Substitutions in an antibody Fv against a Scytonema SH3 domain-containing protein

The target was an SH3 domain-containing protein from an unclassified Scytonema, possibly just one domain of it: MLGCPQYDTWYVFKNHVDIQPETSGSIAEVLVINAPSGLNVREQADTSARELGKIPNGSKVYVYGEGKDNDGLRWIQVKSNNWVASNGWVATEYLKILSVR

The starting Fv, with each chain numbered sequentially, was: VH: EVQLVESGGGLVQPGGSLRLSCAASGYNFNLGIINWVRQAPGKGLEWVGWIKVLKRKPTYAADFKRRFTFSLDTSKSTAYLQMNSLRAEDTAVYYCAKDPLSYSYDDDDEIVWGQGTLVTVSS VL: DIQLTQSPSSLSASVGDRVTITCSASQDVSILLNWYQQKPGKAPKVLIYFADRLQSGVPSRFSGSGSGTDFTLTISSLQPEDFATYYCQQIAYLPRTFGQGTKVEIK

A model of the two together, with the target as the first chain:
Amino acid sequence: MLGCPQYDTWYVFKNHVDIQPETSGSIAEVLVINAPSGLNVREQADTSARELGKIPNGSKVYVYGEGKDNDGLRWIQVKSNNWVASNGWVATEYLKILSVR
Amino acid sequence: EVQLVESGGGLVQPGGSLRLSCAASGYNFNLGIINWVRQAPGKGLEWVGWIKVLKRKPTYAADFKRRFTFSLDTSKSTAYLQMNSLRAEDTAVYYCAKDPLSYSYDDDDEIVWGQGTLVTVSS
Amino acid sequence: DIQLTQSPSSLSASVGDRVTITCSASQDVSILLNWYQQKPGKAPKVLIYFADRLQSGVPSRFSGSGSGTDFTLTISSLQPEDFATYYCQQIAYLPRTFGQGTKVEIK
């Protein structure tokens, strides 16, 4: 049970997920929703952390690793992509799971 | 099993006030977003605004920002729409609707509308 | 504001017909577009969300497609209960906006 992909899916949005461009080590594909000004990608899982860039609303991205609870929010990692050149953290309240890997 | 039920509509004179309720059940209300949408008789649908429940953060469409206020009673899983300085053009059926929960994989992750409540603003 | 233009504004069809309704957005909304059915005196009912995802409990004869600016709702074999008005809605930008509606009537 522990370490099963489908169990990791439920944990992913509470804990952790990973994204391309390099490997298929991601644990879910997600849709950015409810972020009409774009989804902030932050250097740390922290609302005061430096903003690295924004992923447009309606974008599909992969999430990676374990999630993190901080500032009353749940955070997950994204890796560098077409909109943000660095790995960073996004708030899961703006993500909808499309598929689990 | 997810349900939203609006209430509080009725007849009110121009310049009057009215508070609508949207009682929600069958999902985690605190993680949701409640939209308000209206439809004037014989007309299309118009988004009034939304409130993000967890942050208690409302956003209004520009035409309603000064006269309409969203609020919440999370202990009752209820959203409110306070309407002030009502005009004849505010006559409409008012709906509340929930968005899909943004970080849920569960079946309670669906869009649901209430049945609507009619507001008539007339002398 | 993003304008959504539905085509046609109305149509007449017979039971069993294949019906196609389009929705064009004035700018790119990605897949953040929903379809609703509304019968007279009733609340709108969600059919499709995120362009092509079927809402739970909606018959499989309904389908959605599209991305960006051009979207289609298809009813593969029209049933008596499908005579209604259909709306698209974009949820990518604020204010959220609806198409003007497409009325589907009995021929």
């Amino acid at each position: 049970m522990l370490g099963c992909p489908q169990y990791d899916t439920w944990y992913v949005f509470k804990n952790h997920v990973d994204i391309q461009p390099e490997t298929s080590g991601s644990i879910a594909e997600v849709l950015v929703i409810n972020a009409p000004s774009g989804l902030n990608v932050r250097e740390q899982a922290d609302t005061s952390a430096r903003e690295l860039g924004k992923i447009p609303n309606g974008s599909k991205v992969y999430v990676y690793g374990e999630g993190k609870d901080n500032d009353g929010l749940r955070w997950i990692q994204v890796k560098s992509n077409n909109w943000v050149a660095s790995n960073g953290w996004v708030a899961t309240e703006y993500l909808k799971i499309l598929s689990v890997r | 099993e997810v349900q939203l039920v609006e209430s509080g509509g009725g007849l009110v004179q121009p310049g009057g006030s009215l508070r609508l309720s949207c009682a929600a059940s069958g999902y985690n209300f605190n993680l949701g977003i409640i939209n308000w949408v209206r439809q004037a008789p014989g007309k299309g649908l118009e988004w009034v605004g939304w409130i993000k429940v967890l942050k208690r953060k409302p956003t209004y469409a520009a035409d309603f920002k000064r006269r309409f206020t969203f609020s919440l009673d999370t202990s009752k899983s209820t959203a409110y729409l306070q309407m002030n300085s009502l005009r004849a053009e505010d006559t409409a059926v008012y709906y509340c609707a929930k968005d899909p929960l943004s970080y849920s994989y569960d079946d309670d992750d669906e869009i649901v509308w209430g049945q609507g409540t009619l507001v008539t603003v007339s002398s | 504001d993003i304008q959504l233009t539905q085509s046609p504004s109305s149509l007449s069809a017979s039971v069993g017909d294949r019906v196609t309704i389009t929705c064009s957005a004035s700018q790119d909304v990605s897949i953040l577009l929903n379809w609703y059915q509304q019968k007279p005196g009733k609340a709108p009912k969600v059919l499709i969300y995120f362009a092509d995802r079927l809402q739970s409990g909606v018959p499989s004869r309904f389908s959605g497609s599209g991305s960006g600016t051009d979207f289609t709702l298809t009813i593969s074999s029209l049933q008596p209960e499908d005579f209604a008005t259909y709306y698209c809605q974009q949820i990518a930008y604020l204010p959220r906006t609806f198409g003007q509606g497409t009325k589907v009537e009995i021929k």

All structures and binding effects described here were inferred by computation, not observed in experiments.

The first candidate combined heavy-chain D106->T with light-chain R53->G and was a poorer predicted binder than the parent, meaning the best design so far. D106 had no steady contact, whereas R53 lay against target L98 and hydrogen-bonded to its backbone. The candidate could not be placed reliably, perhaps because glycine offered no side chain to replace those contacts.

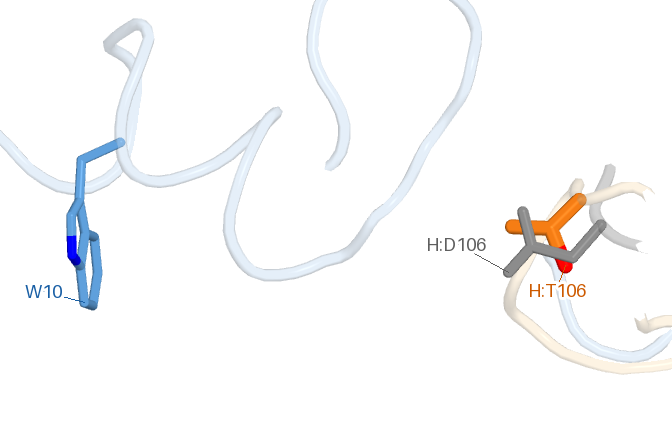
Heavy-chain D106->T near target W10, with the old side chain gray, the new one orange and the target's residues blue. Each close-up shows one of several predicted models, with close polar atoms joined by dashes; the text follows the consensus of the predictions, so the two can differ.

With heavy-chain K52->A and L101->A plus light-chain F50->G, the modelled interface deteriorated. K52 had only grazed target N34 and Y94, and L101 target K96, but F50 had rested on target L31, I33 and K96. Taking an aromatic ring off that largely nonpolar patch may explain why no dependable pose emerged.

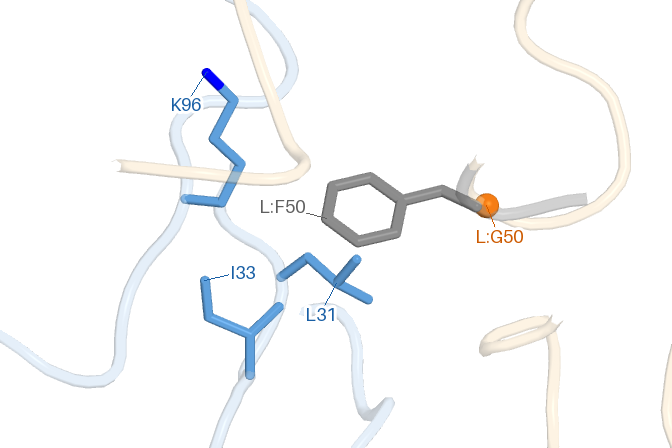
Light-chain F50->G, overlaid on the parent's pose, with target L31, I33 and K96.

Heavy-chain D106->A and D109->G gave a much poorer predicted binder. D106 had no regular partner, but D109 had formed a salt bridge with target K96. The binding mode became uncertain, plausibly because glycine removed that charge and loosened CDR-H3.

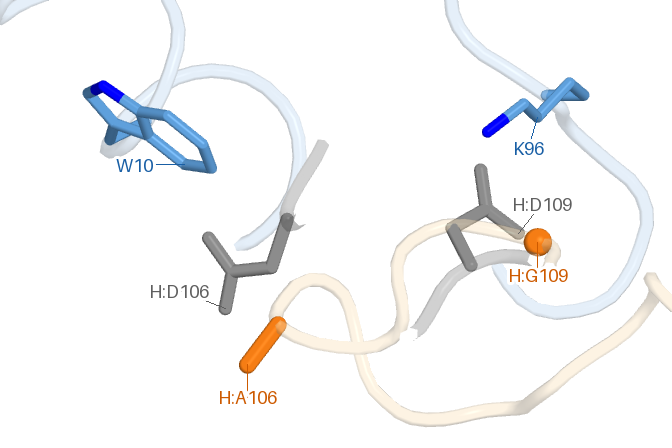
Heavy-chain D109->G and D106->A on the parent's pose, with target W10 and K96.

Heavy-chain Y103->R and Y105->H came with light-chain I31->L, and the modelled interface worsened. Y103 had packed against target F13, T92 and E93, Y105 against target I97 and V100, and I31 against target L31. More polar replacements for the tyrosines may have suited those surfaces less, though the new contacts could not be established.

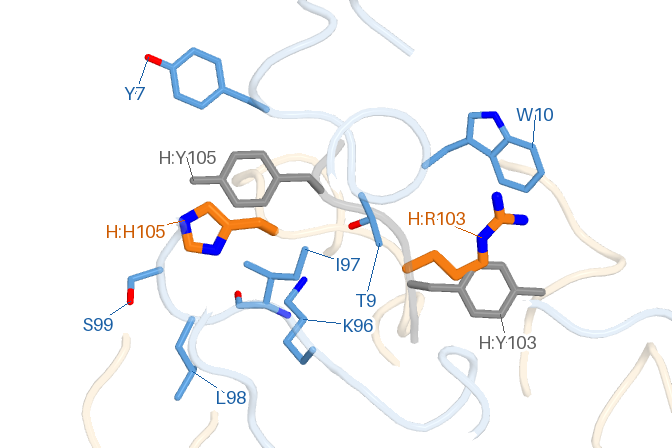
Heavy-chain Y103->R and Y105->H near target W10, K96, I97 and L98.

Heavy-chain S102->V, S104->F and Y105->F made predicted binding much poorer. S102 had hydrogen-bonded to the backbone of target E93, S104 had bonded through its own backbone to target K96, and Y105 had covered target I97 and V100. Added bulk and lost hydroxyls could both have contributed, but there was no trustworthy pose to check.

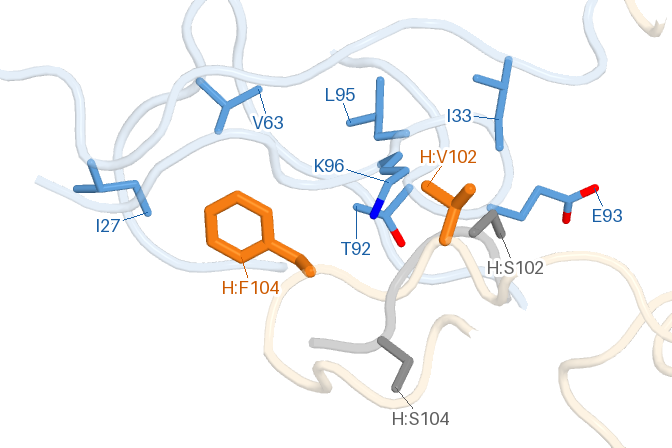
Heavy-chain S102->V and S104->F with target T92, E93, L95 and K96.

The candidate with heavy-chain K55->H, D99->Q and S102->N was a poorer predicted binder. K55 and S102 had both held target E93, while D99 only brushed target N34. Mostly neutral histidine would probably not sustain the K55 salt bridge, although the candidate's placement was unresolved.

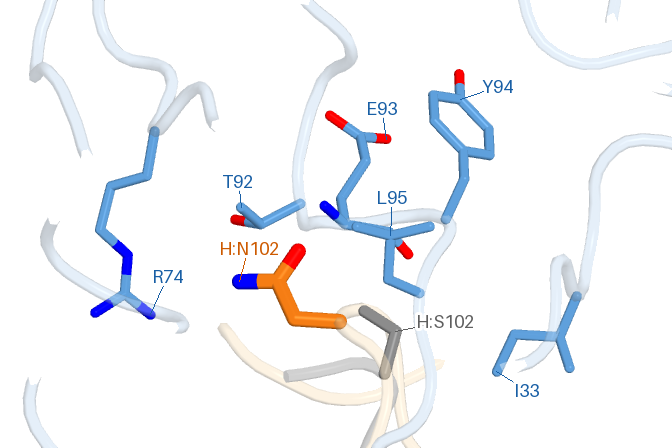
Heavy-chain S102->N on the parent's pose, near target T92, E93 and Y94.

After light-chain I31->D and R53->K, the modelled interface deteriorated sharply. The old residues had packed against target L31 and L98 respectively, and no convincing pose remained. Aspartate is a poor partner for leucine, and lysine may not have reproduced arginine's hydrogen bond to the target backbone.

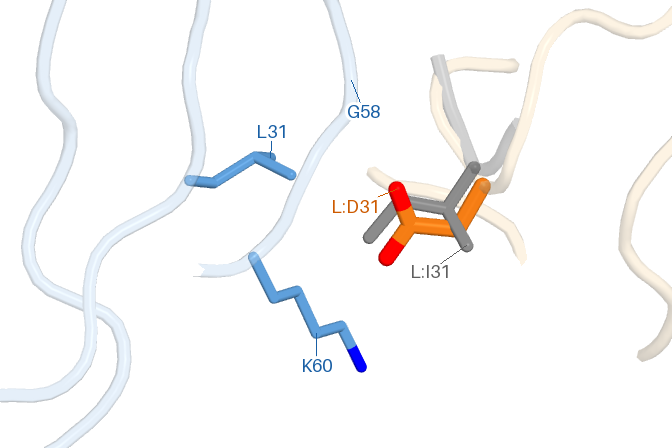
Light-chain I31->D on the parent's pose, with target L31, G58 and K60.

Pairing heavy-chain D99->L with light-chain I31->E produced a far poorer predicted binder. D99 had scarcely reached target N34, so suspicion again fell on an acid replacing the hydrophobic contact with target L31. Without a reliable pose or a separate test, that remained an inference. The starting design was still the parent.

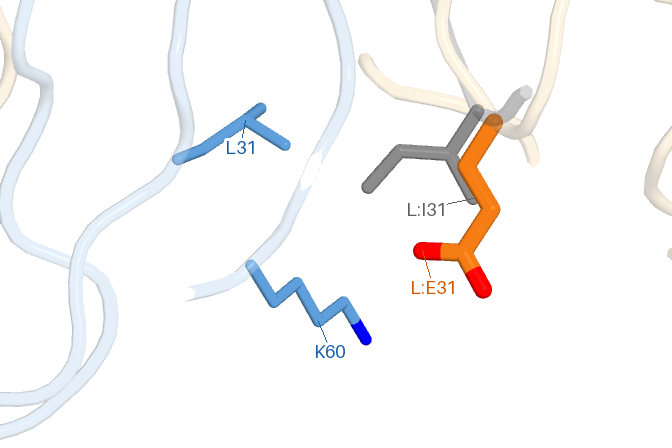
Light-chain I31->E on the parent's pose, with target L31 and K60.

Heavy-chain L31->I and K52->R yielded a better predicted binder, and both were carried forward. Where lysine had only grazed the target, R52 hydrogen-bonded to the N34 backbone, formed a salt bridge with E93 and lay against Y94. Heavy-chain K55 also gained a hydrogen bond to target Y94. Heavy-chain position 31 went from no steady contact to a faint one with target Q6, so arginine's broad, hydrogen-bonding head group seemed the likelier cause, though it was not tested alone.

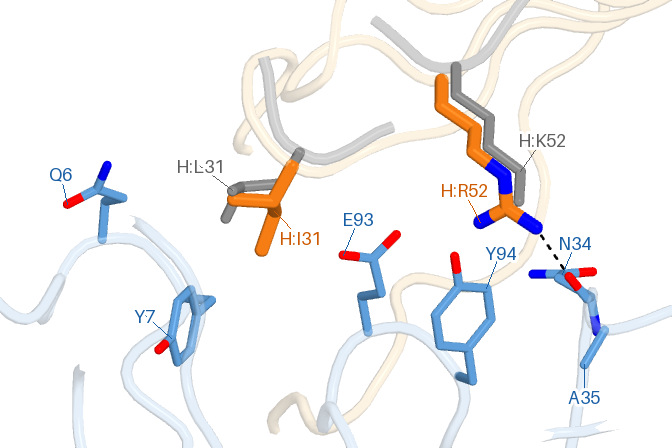
Heavy-chain K52->R and L31->I with target Q6, N34, E93 and Y94.

With heavy-chain S104->T and light-chain S30->A, the modelled interface improved, giving a new parent. S104 by then only skimmed target T9 and I97, and T104 similarly skimmed target K96 and I97. A30 stayed against target G58 but lost serine's hydrogen bond to its backbone. These contacts did not explain the gain.

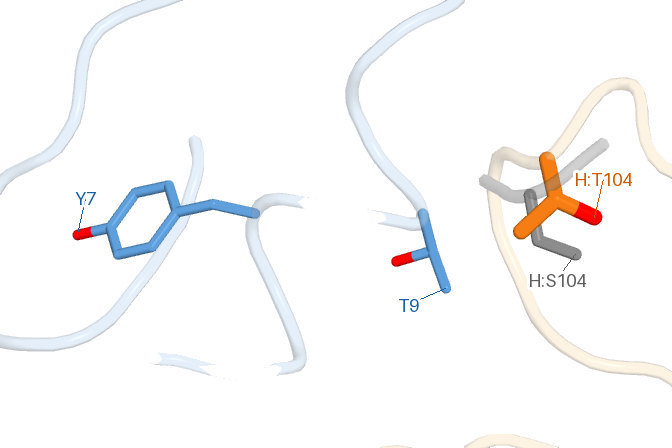
Heavy-chain S104->T with target Y7 and T9.

Heavy-chain K55->R and Y105->L left predicted binding about the same, so the parent stayed. R55 kept the salt bridge to target E93 and the hydrogen bond to Y94, and also reached target L73. L105 retained packing against target I97 and V100 and added V17. Extra contacts brought no evident benefit.

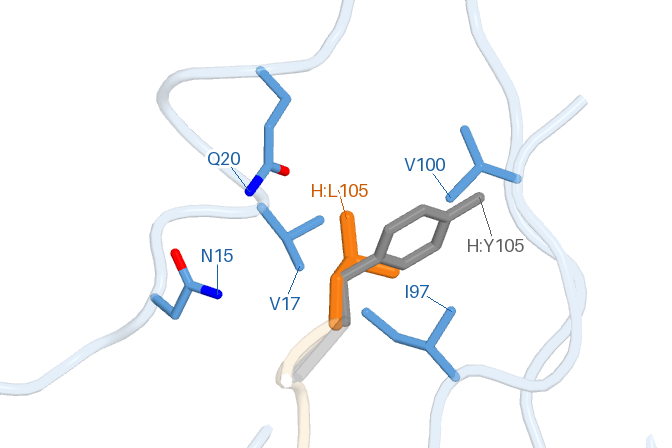
Heavy-chain Y105->L with target V17, I97 and V100, the parent overlaid on the candidate's pose.

Heavy-chain P100->L together with Y105->L made a better predicted binder, which became the parent. L100 lightly touched target K96 where proline had no steady contact, while L105 only grazed target I97 and V100, against which tyrosine had packed. The pose shifted, so replacing proline may have let CDR-H3 settle differently; the direct contacts alone did not account for the result.

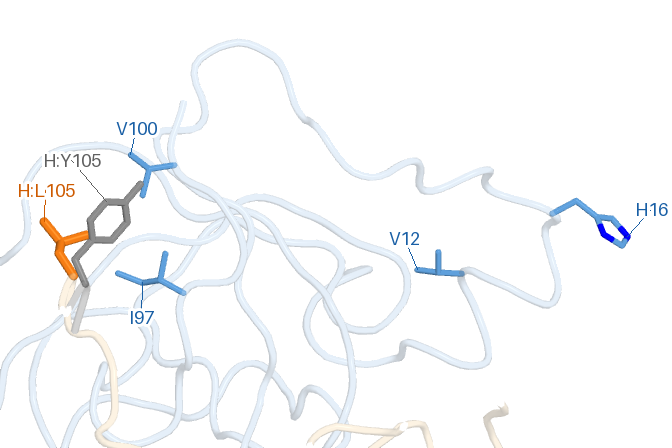
Heavy-chain Y105->L with target V12, H16, I97 and V100.

Under heavy-chain R52->N, L54->W and D99->T, the modelled interface deteriorated badly. L54 and D99 had made only marginal contact, with target G72 and N34 respectively, whereas R52 had tied together target N34, E93 and Y94. No credible pose was found, and short, neutral asparagine probably could not span those partners.

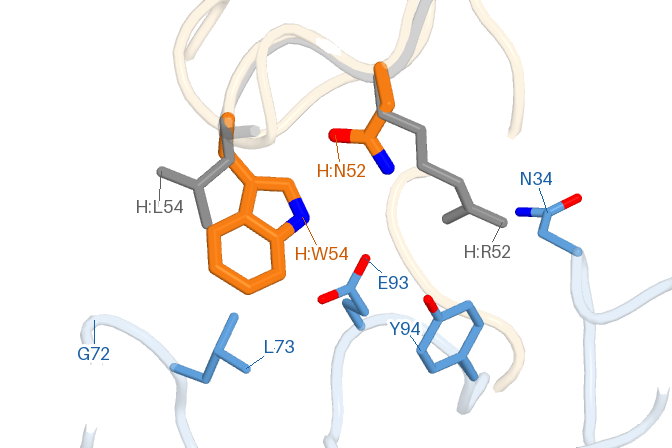
Heavy-chain L54->W and R52->N on the parent's pose, with target N34, G72, E93 and Y94.

Heavy-chain R52->F with light-chain I31->K was a much poorer predicted binder. Phenylalanine could supply neither arginine's salt bridge to target E93 nor its hydrogen bond to N34, and lysine put a charge where isoleucine had met target L31. Either could explain the lack of a well-defined pose.

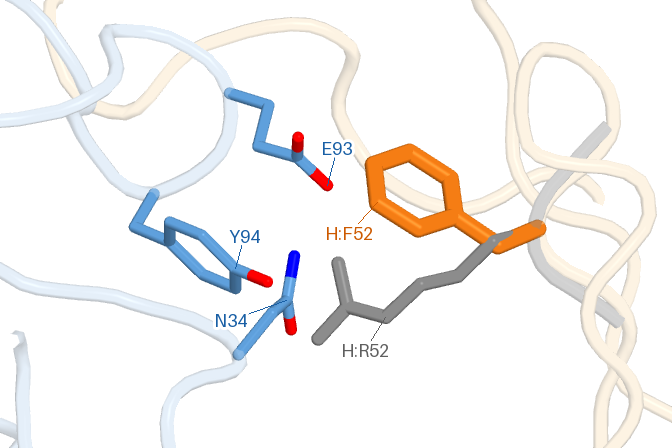
Heavy-chain R52->F on the parent's pose, with target N34, E93 and Y94.

When heavy-chain S102->P was combined with light-chain I91->T and Y93->G, the modelled interface improved, and all three were kept. P102 still packed against target E93, without serine's hydrogen bond. The light-chain positions kept their faint contacts with target N57 and P36 respectively. The pose shifted, and heavy-chain T104 gained a hydrogen bond to target K96. Proline may have favored a useful loop shape, but its contribution was not isolated.

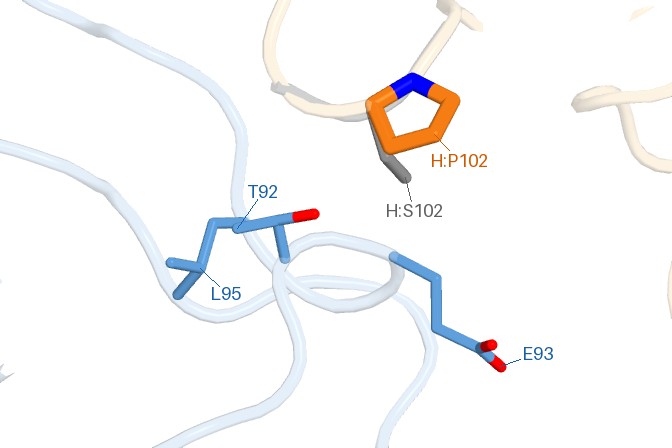
Heavy-chain S102->P with target T92, E93 and L95, the parent overlaid on the candidate's pose.

Heavy-chain N28->Y and light-chain L94->Y resulted in a far poorer predicted binder. Y28 lost asparagine's slight touch on target T9, and light-chain Y94 sat against target P36 as leucine had. The heavy-chain T104 backbone even gained hydrogen bonds to target K96 and I97, so the contacts left the large drop unexplained.

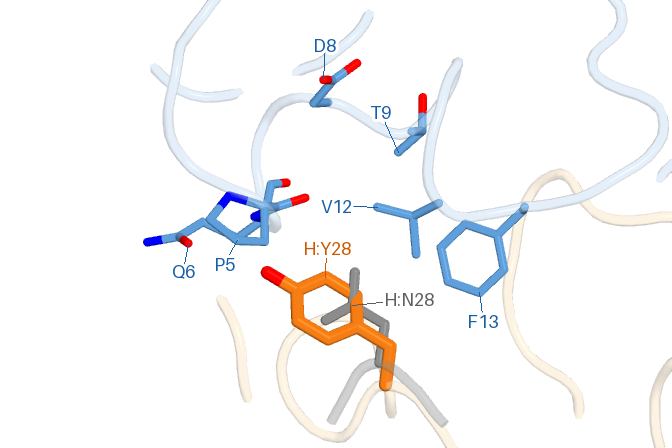
Heavy-chain N28->Y near target Q6, D8, T9 and F13.

With heavy-chain R56->H and light-chain L32->F, the modelled interface deteriorated. Neither residue at heavy-chain 56 steadily contacted the target. F32 kept leucine's packing against target L31, N57 and G58 and added I33, while heavy-chain L54 and K55 reached target L73. However, light-chain A30 lost target G58, suggesting that the larger ring may have disturbed its own loop.

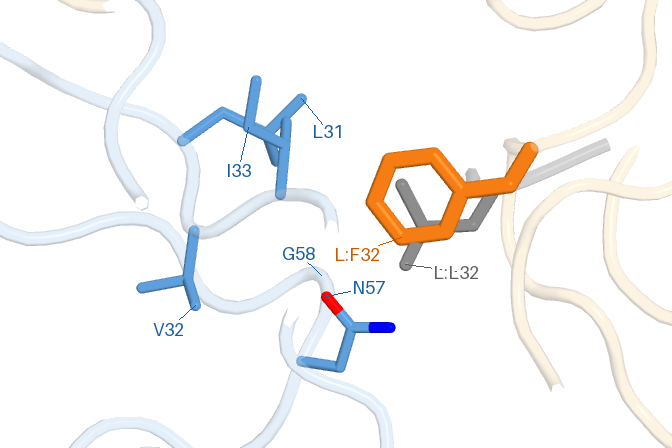
Light-chain L32->F with target L31, I33, N57 and G58.

The best design overall, a far better predicted binder than the start, carried heavy-chain L31->I, K52->R, P100->L, S102->P, S104->T and Y105->L, plus light-chain S30->A, I91->T and Y93->G. Its sequence was: VH: EVQLVESGGGLVQPGGSLRLSCAASGYNFNIGIINWVRQAPGKGLEWVGWIRVLKRKPTYAADFKRRFTFSLDTSKSTAYLQMNSLRAEDTAVYYCAKDLLPYTLDDDDEIVWGQGTLVTVSS VL: DIQLTQSPSSLSASVGDRVTITCSASQDVAILLNWYQQKPGKAPKVLIYFADRLQSGVPSRFSGSGSGTDFTLTISSLQPEDFATYYCQQTAGLPRTFGQGTKVEIK

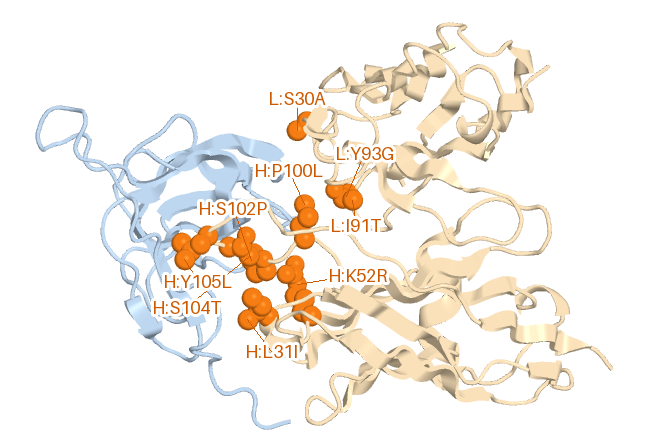
The whole final complex, with the target pale blue, the binder pale orange and side chains that differ from the start as orange spheres.

In this confidently modelled interface, the predictions favored complementary charges: heavy-chain R52 and a lysine or arginine at 55 for target E93 and Y94, and acidic heavy-chain D109 for target K96, supported by a hydrogen bond from T104. Nearby, heavy-chain P102 met target E93, and aromatic Y103 lay on target T92, L95 and I97, pairing backbones with L95. Target N34 was held by heavy-chain I33, W50 and R52 and light-chain R96.

Around target L31, the predictions favored hydrophobic light-chain side chains, aliphatic at 31 and 32 and aromatic at 50, with a small residue at 30 against target G58. They disfavored candidates that put a charge at light-chain 31, enlarged light-chain 32 or 94 to an aromatic, replaced heavy-chain R52, or reduced light-chain F50 or heavy-chain D109 to glycine. Because substitutions always came in groups, each of these preferences remained an inference.